# Fitting a helical minibinder to a Pseudonocardia LppX_LprAFG lipoprotein

This site on the LppX_LprAFG lipoprotein from Pseudonocardia poses a mixed chemical problem. Hydrophobic side chains from its strands and a helix lie beside an acidic residue and a loop rich in glycine and proline, so a binder has to bury the greasy surface without stranding polar groups. All structures and binding changes here came from a computational model, and none was measured.

Target sequence: MRSSRLLTTVAAVALLLPGCSGAPGGPAGELPAATDLLSRSAAAMARLTSVGMDVLVDPGLTNVPVRGATGSLTASGDAVGSATVTEGDAPVELEFVVVGGSIYLKGPTGGFSPPIPVSLAAAFYDPTAALDPRRGLARLLATATPGGAPAREIADGIDSYRVPAAFGPDTVATLAPGVRGTVNGVLWIDVATSRLVKAELQVPGGPGGATGPVTVRLRDFDAPVTVTAPV

Starting binder, 86 residues: SIEEVFDAILEHFTDDQQDVFVMVVRRYLKENSDDPEVQALVARSEEVDARYRGRAEATELLVAAIEKNEELADILREILRALEAR

Computed backbone of the complex, before any changes:
């Protein structure tokens, strides 16, 4: 008789005491919307002062003049690094320095060239565009169309949101002048910083050519970079 | 003439640097001209240079293409002025 009613009362009190607190937060356990991830990343990339970048182009993409590149870029438009480009049927390794509105190029033999205006050399690969908030990676992220649900995974050792996306021809052509048409791809955005750490773009080949990947990896965010003219 | 400008620019470049500069100029024309005649001249220039090592003929074709692109011709005149001012 007496014991069953006391147990009911204790249970009701226990539920009232600890149930408060909803730690507030956004929707718990769900990933942010792709549009929010892209917008946050666009803002983060627009604030960069420098970045290290590695580009790898699928060998089957003969419509793209660059096969690969590595270097350091600044928001002021300075750059230093190396690239492999094609001339006719053969790869050519170039070193480049971009400073003071000029590009200096060094082939496999010989020294760095006299200064060449960046506007002339941009047809290969324009390293000054990447951190420009109006035409570079920030714009690419801000204008991307989500292509599917985000996921969370490790990319190159970095806890990242994996975001499928599509990129319009105007944005892609500004960053990669040889590329035409809409490009589908995947972006990896650092969970902690919203910085873009990796992109894999499926780039159309020329007439009769297959679509192939272009991979961009980003590193050394805001690391000090000093660029001086080599001649 | 634009041929004289182009040749004068190349005199400031070693042979290896000329290879790089010519490649840059061809690429500029590929990306910045809608004229089918320019594109045909550039493609032939590249083919002659790559397959036959005919640099003189490749340069003549490239100059003909440059003559049809006033923006590039102006850039080249600015390059020559900068090189001569040093």
């Amino acid at each position: 008789m007496r014991s069953s009613r006391l147990l009911t009362t204790v249970a009701a009190v226990a539920l009232l005491l600890p149930g408060c607190s909803g730690a507030p937060g956004g929707p718990a356990g769900e990933l942010p919307a792709a549009t929010d991830l892209l917008s946050r990343s666009a803002a983060a990339m627009a604030r960069l002062t420098s970045v290290g970048m590695d580009v790898l182009v699928d060998p089957g993409l003969t419509n793209v003049p660059v096969r690969g590149a590595t270097g350091s870029l600044t928001a002021s438009g300075d750059a230093v690094g190396s690239a492999t480009v094609t001339e006719g049927d053969a790869p050519v390794e170039l070193e480049f320095v971009v400073v003071g509105g000029s590009i200096y190029l060094k082939g496999p033999t010989g020294g760095f060239s006299p200064p060449i205006p960046v506007s002339l050399a941009a047809a290969f690969y324009d390293p000054t565009a990447a951190l420009d908030p109006r035409r570079g990676l920030a714009r690419l992220l801000a204008t991307a169309t989500p292509g599917g649900a985000p996921a969370r995974e490790i990319a190159d050792g970095i806890d990242s949101y994996r975001v499928p996306a599509a990129f319009g021809p105007d944005t892609v052509a500004t960053l990669a002048p040889g590329v035409r048409g809409t490009v589908n791809g995947v972006l990896w955005i650092d969970v902690a910083t919203s910085r873009l750490v990796k992109a894999e773009l499926q780039v159309p080949g020329g007439p009769g050519g297959a679509t192939g990947p272009v991979t961009v990896r980003l590193r050394d965010f805001d690391a000090p970079v000093t660029v001086t003219a080599p001649v | 003439s634009i041929e004289e400008v182009f040749d004068a620019i190349l005199e400031h470049f070693t042979d290896d640097q000329q290879d790089v500069f010519v490649m840059v100029v061809r690429r500029y024309l590929k990306e910045n001209s809608d004229d089918p005649e320019v594109q045909a001249l550039v493609a032939r220039s590249e083919e002659v240079d790559a397959r036959y090592r005919g640099r003189a003929e490749a340069t003549e074709l490239l100059v003909a293409a440059i003559e049809k692109n006033e923006e590039l011709a102006d850039i080249l005149r600015e390059i020559l002025r900068a090189l001569e001012a040093r």

The starting design met the target mainly through its second helix. Each variant was compared with its parent, the best design up to that point. Mutations always refer to the binder.

## 1. Phe21→Tyr + Glu31→Asp

In helix 2, Phe21 lay against target Ile116 and Leu120, and Glu31 against target Ala123. With both mutations applied, predicted binding went down sharply, so the parent stayed.

Tyr21 kept Ile116 but lost Leu120, while the shorter Asp31 only grazed target Pro177. A hydroxyl may be unwelcome in that hydrophobic patch, though the lost reach at 31 could matter too.

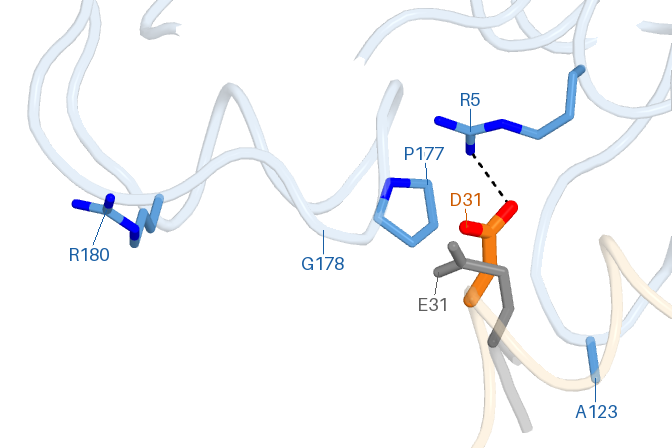
Glu31→Asp near target Ala123, Pro177 and Arg180, with the old side chain gray, the new one orange and target residues blue. In every panel, a dashed line is a polar contact in that particular model; the description keeps to bonds found in a majority of the models.

## 2. Phe13→Ala + Arg26→Asn

Phe13, in a binder loop, rested on target Ser113 and Pro114, and Arg26 formed a salt bridge with target Glu87. Following these mutations, the target was predicted to be bound far worse, and both were dropped.

The model could not place this variant reliably. Removing an aromatic ring and a charge pair together plausibly cost too much.

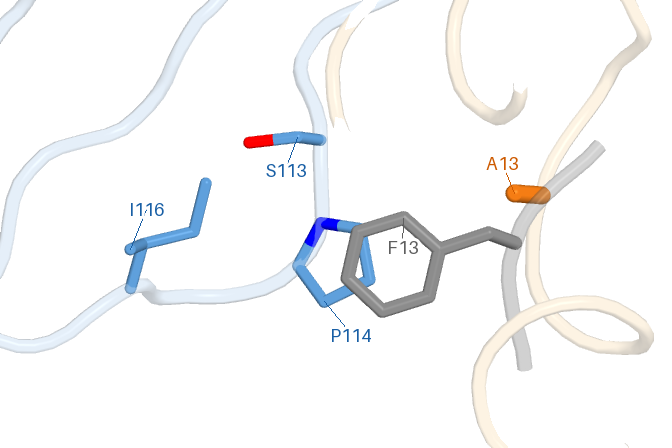
Phe13→Ala beside target Ser113, Pro114 and Ile116.

## 3. Asp16→Asn + Met23→Trp

On helix 2, Asp16 hydrogen-bonded to target Thr109, and Met23 nestled among target Val85, Glu87, Leu94 and Phe124. The variant was expected to bind much less tightly and was discarded.

Asn16 preserved the hydrogen bond. Trp23 gained one to the backbone of target Thr86 but lost Leu94, suggesting that a rigid ring fits this hollow less well than flexible methionine.

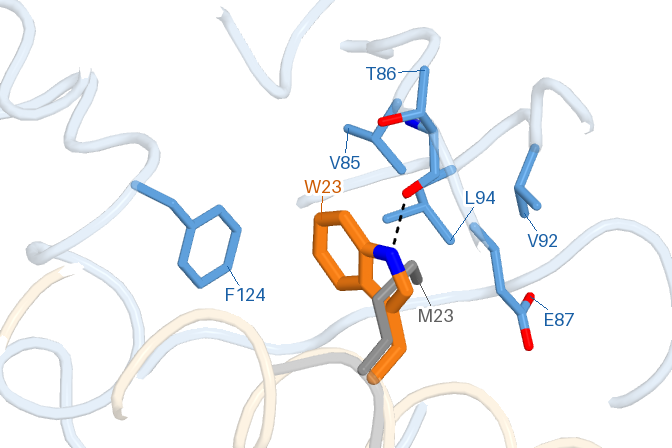
Met23→Trp with target Val85, Thr86, Glu87, Leu94 and Phe124.

## 4. Val24→Leu + Tyr28→Met

Val24 and Tyr28, a helical turn apart, both touched target Leu120, and Val24 also met target Phe124. The pair badly undermined the modelled interaction and was not kept.

Leu24 held only Phe124, and Met28 moved to target Ala123 and Phe124. Both had left Leu120, and although binder residue 79 picked it up, the repacking apparently did not compensate.

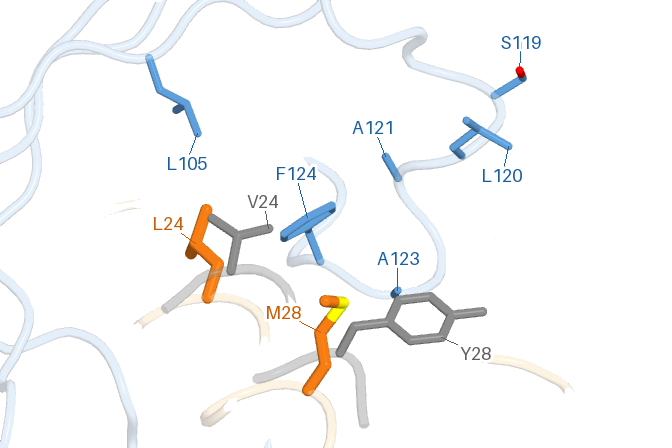
Val24→Leu + Tyr28→Met around target Leu120, Ala123 and Phe124.

## 5. His12→Phe + Val24→Phe

His12, in helix 1, merely brushed target Pro114, whereas Val24 sat against target Leu120 and Phe124. Relative to the parent, these mutations made the predicted interaction far weaker, and the parent stood.

Phe12 remained peripheral. Phe24 reached target Leu105 instead, the binder shifted, and its Phe21 lost both Ile116 and Leu120. The ring at 24 was probably too bulky for the original fit.

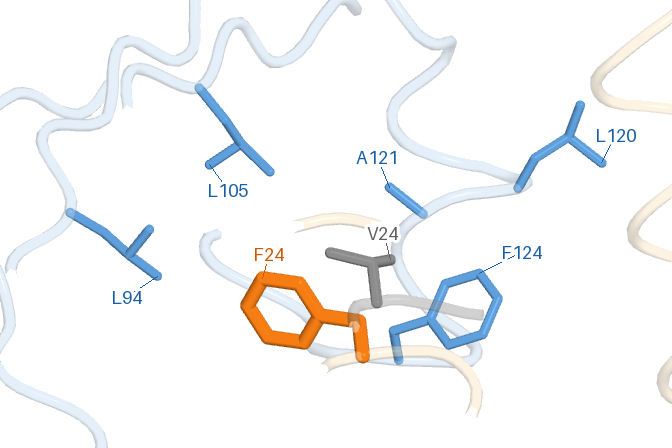
Val24→Phe among target Leu105, Leu120 and Phe124.

## 6. Asp16→Trp + Leu72→Arg

Asp16 bonded to target Thr109, and Leu72, in helix 5, lay at the fringe of target Leu120. What these mutations did to computed binding was weaken it greatly, so neither was retained.

No dependable complex emerged. Tryptophan may have crowded the target loop, or arginine may have brought charge too near hydrophobic surface.

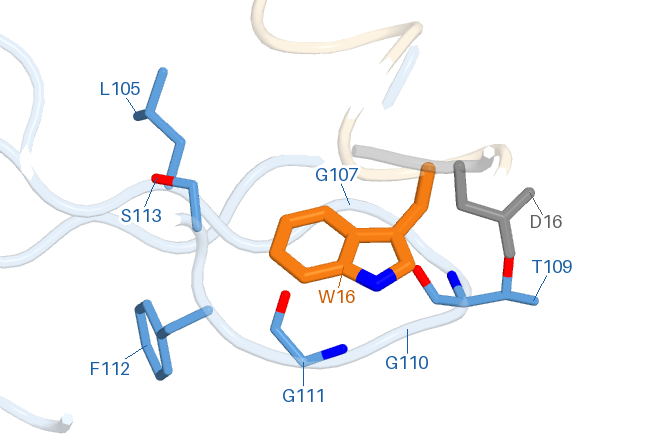
Asp16→Trp overlaid on the parent's pose, near target Thr109, Gly110 and Gly111.

## 7. Met23→Tyr + Arg27→Phe

Met23 occupied the hollow by target Leu94 and Phe124, while Arg27, a turn along, stretched across target Pro65, Ala123 and Phe124. With this pair in place, predicted binding fell steeply, leaving the parent unchanged.

Like tryptophan, Tyr23 bonded to the Thr86 backbone and lost Leu94, and it also gave up Phe124. Phe27 lost Ala123. Again, a new hydrogen bond seemed poor payment for lost hydrophobic packing.

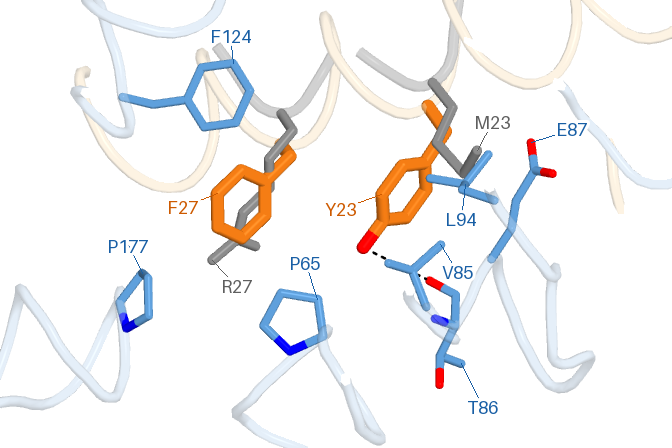
Met23→Tyr + Arg27→Phe with target Pro65, Thr86, Leu94 and Phe124.

## 8. Val24→Ile + Glu31→Lys

Val24 contacted target Leu120 and Phe124, and Glu31 contacted target Ala123. After these mutations, the target was predicted to be bound worse, and the variant was set aside.

Those contacts survived and Ile24 added target Ala121, but the binder moved, breaking Asp16's bond to target Thr109 and bringing its Asp19 near the like-charged target Glu87. Even one extra carbon at 24 may be too much, although the charge reversal at 31 could equally be responsible.

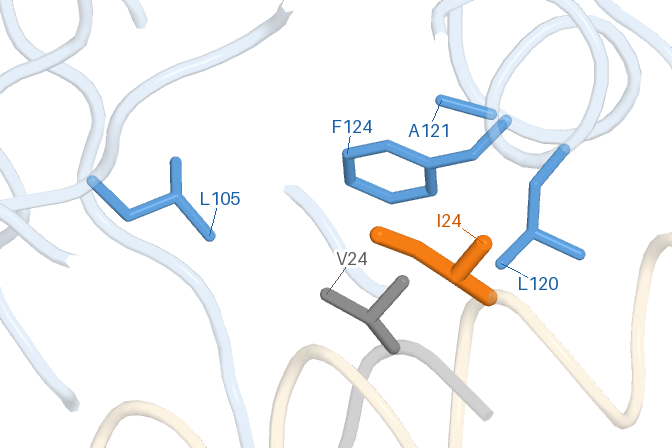
Val24→Ile beside target Leu120, Ala121 and Phe124.

## 9. Met23→Glu + Arg27→Val

Met23 and Arg27 both touched target Phe124, with Met23 also next to target Glu87. This variant was expected to bind far less tightly and went no further.

Its placement was too uncertain to read contacts from. Glu23 would put a carboxylate in a greasy hollow beside another acid, a likely penalty, and valine offers little reach at 27.

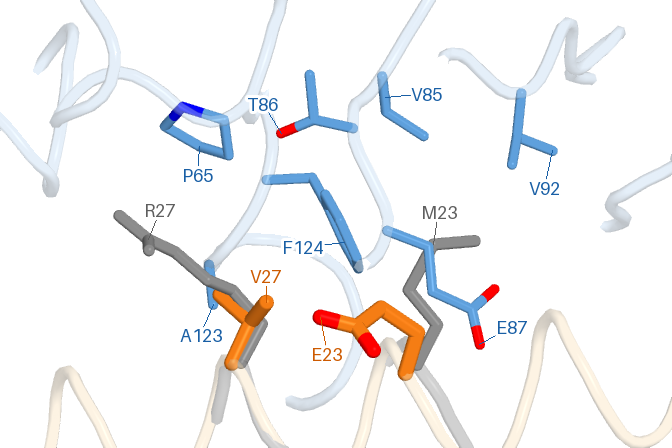
Met23→Glu + Arg27→Val overlaid on the parent's pose, near target Pro65, Glu87 and Phe124.

## 10. Val20→Ala + Ala50→Glu

Val20, in helix 2, leaned on target Leu94 and Leu105, while Ala50, in helix 3, skimmed target Gly88. Together the mutations severely undermined the modelled interaction and were abandoned.

The model found no convincing binding geometry. Alanine may have left a gap over the leucines, and Glu50 may have been repelled by target Glu87.

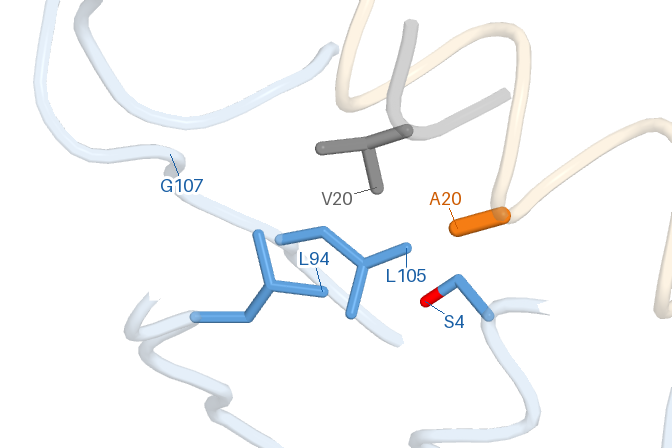
Val20→Ala facing target Leu94 and Leu105.

## 11. Phe13→Leu + Phe21→Met

Phe13 covered target Ser113 and Pro114, and Phe21 covered target Ile116 and Leu120. These mutations made the predicted interaction weaker than the parent's and were not carried forward.

Leu13 retained only Pro114 and Met21 only Ile116. Hydrophobicity alone seemed insufficient, perhaps because a phenyl ring spans more surface.

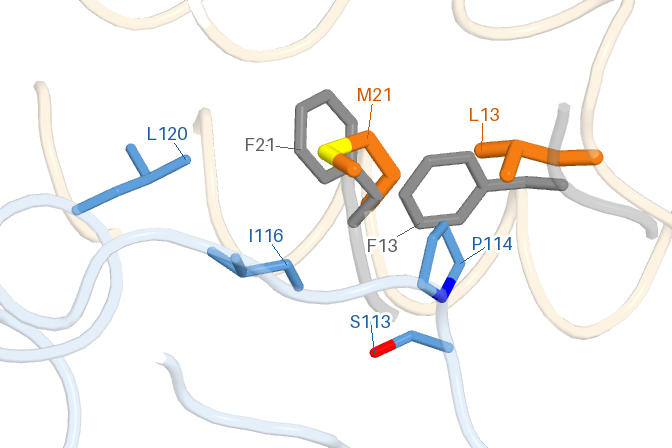
Phe13→Leu + Phe21→Met with target Ser113, Pro114, Ile116 and Leu120.

## 12. Arg27→Gln + Ile79→Leu

Arg27 lay across target Pro65, Ala123 and Phe124, and Ile79, in helix 5, touched target Pro117. Their replacement strengthened computed binding, and this variant became the parent.

Both new residues kept the same partners, so the contacts do not explain the gain. Glutamine may provide similar packing without the cost of partly burying a charge, but Leu79 could also have contributed.

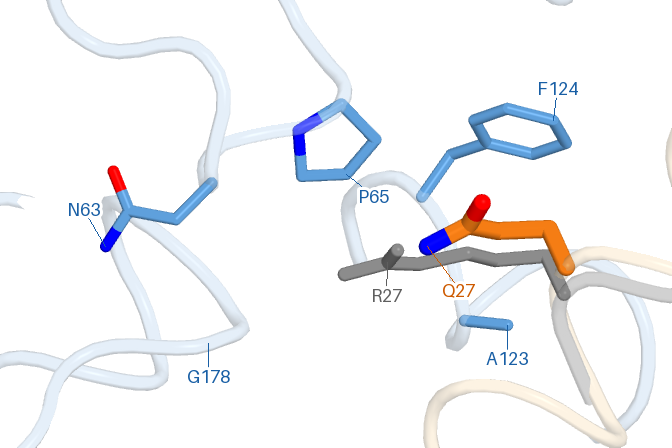
Arg27→Gln near target Pro65, Ala123 and Phe124.

## 13. Gln17→Tyr + Gln27→Leu

Gln17, in helix 2, bonded to the backbone of target Phe112 and touched Ser113, while Gln27 met target Pro65, Ala123 and Phe124. With both replaced, predicted binding dropped a long way, so the glutamines stayed.

Tyr17 bonded to the target Gly111 backbone instead, and binder Phe21 lost target Ile116. Leu27 lost Ala123, as Phe27 had. Either a bulkier 17 or a poorer fit at 27 could account for the result.

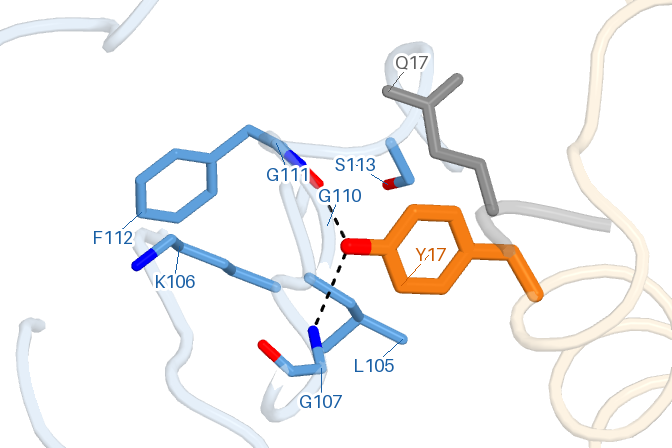
Gln17→Tyr along target Gly111, Phe112 and Ser113.

## 14. Asp16→Glu + Val20→Ile

Asp16 bonded to target Thr109, and Val20 rested on target Leu94 and Leu105. Following these mutations, the target was predicted to be bound better, and the variant took over as parent.

Glu16 kept the Thr109 bond, added bonds to the backbone of target Thr109 and Gly110, and touched Gly107. Ile20 kept both leucines. The longer acid probably reached the loop's backbone amides more easily, and isoleucine may have filled more space, but neither was tested alone.

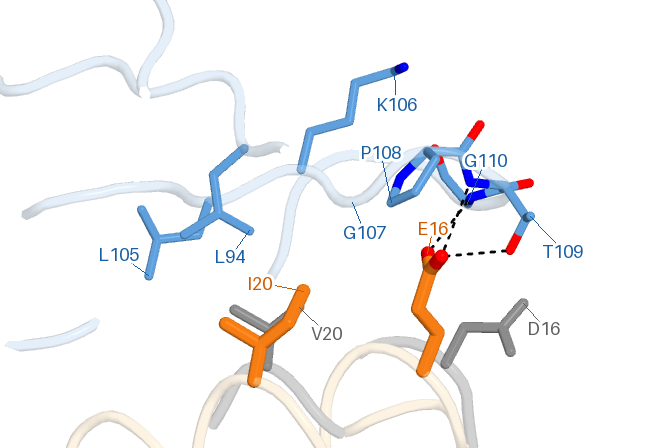
Asp16→Glu + Val20→Ile with target Leu94, Leu105, Gly107, Thr109 and Gly110.

## 15. Tyr28→Gln + Arg86→Ser

Tyr28 lay on target Leu120, and the C-terminal Arg86 on target Pro115. This variant was expected to bind less tightly, so the parent was retained.

Gln28 still touched Leu120, but Ser86 made no lasting contact, and binder Phe13 lost target Ser113. The smaller side chains presumably buried less surface.

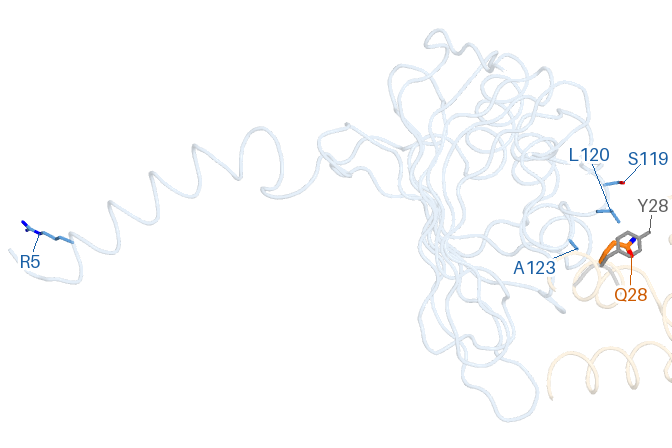
Tyr28→Gln beside target Leu120 and Ala123.

## What this target wants from a binder

The best design was variant 14, carrying Asp16→Glu + Val20→Ile + Arg27→Gln + Ile79→Leu. It was predicted to bind far better than the start, with a confidently modelled interface.

Final binder: SIEEVFDAILEHFTDEQQDIFVMVVRQYLKENSDDPEVQALVARSEEVDARYRGRAEATELLVAAIEKNEELADILRELLRALEAR

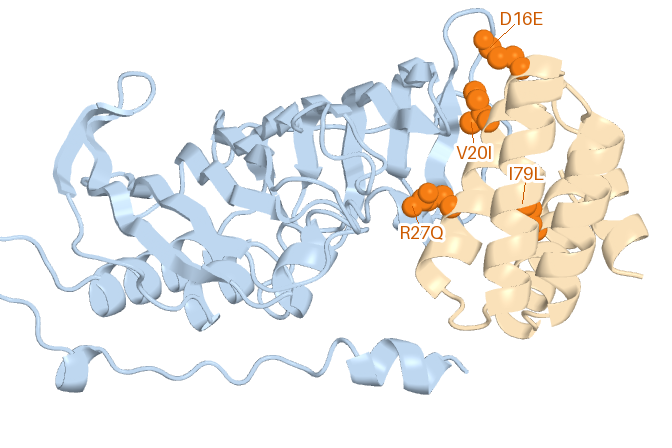
The final complex, with the target pale blue, the binder pale orange and side chains that differ from the start as orange spheres.

Since mutations came in pairs, preferences at single positions are inferences. The predictions favor a closely fitted hydrophobic face on helix 2: Ile20 over target Leu94 and Leu105, Phe21 over Ile116 and Leu120, flexible Met23 between Val85 and Phe124, small Val24 against Leu120 and Phe124, and Tyr28 on Leu120.

Around that face, they favor polar side chains with enough reach. Binder Glu16 and Gln17 bonded to the target loop's backbone, and neutral Gln27 spanned target Pro65, Ala123 and Phe124. In the final model, binder Arg26 paired with target Glu87, and binder Glu31 with target Arg180. Binder Phe13, Leu79, Leu83 and Arg86 covered the target's proline-rich stretch from Pro114 to Pro117.

The predictions argue against rings or an acid at binder position 23, anything larger than valine at 24, hydrophobic replacements at 27, shrinking 13 or 20, and replacing Phe21. They favor conservative changes that keep the existing packing intact.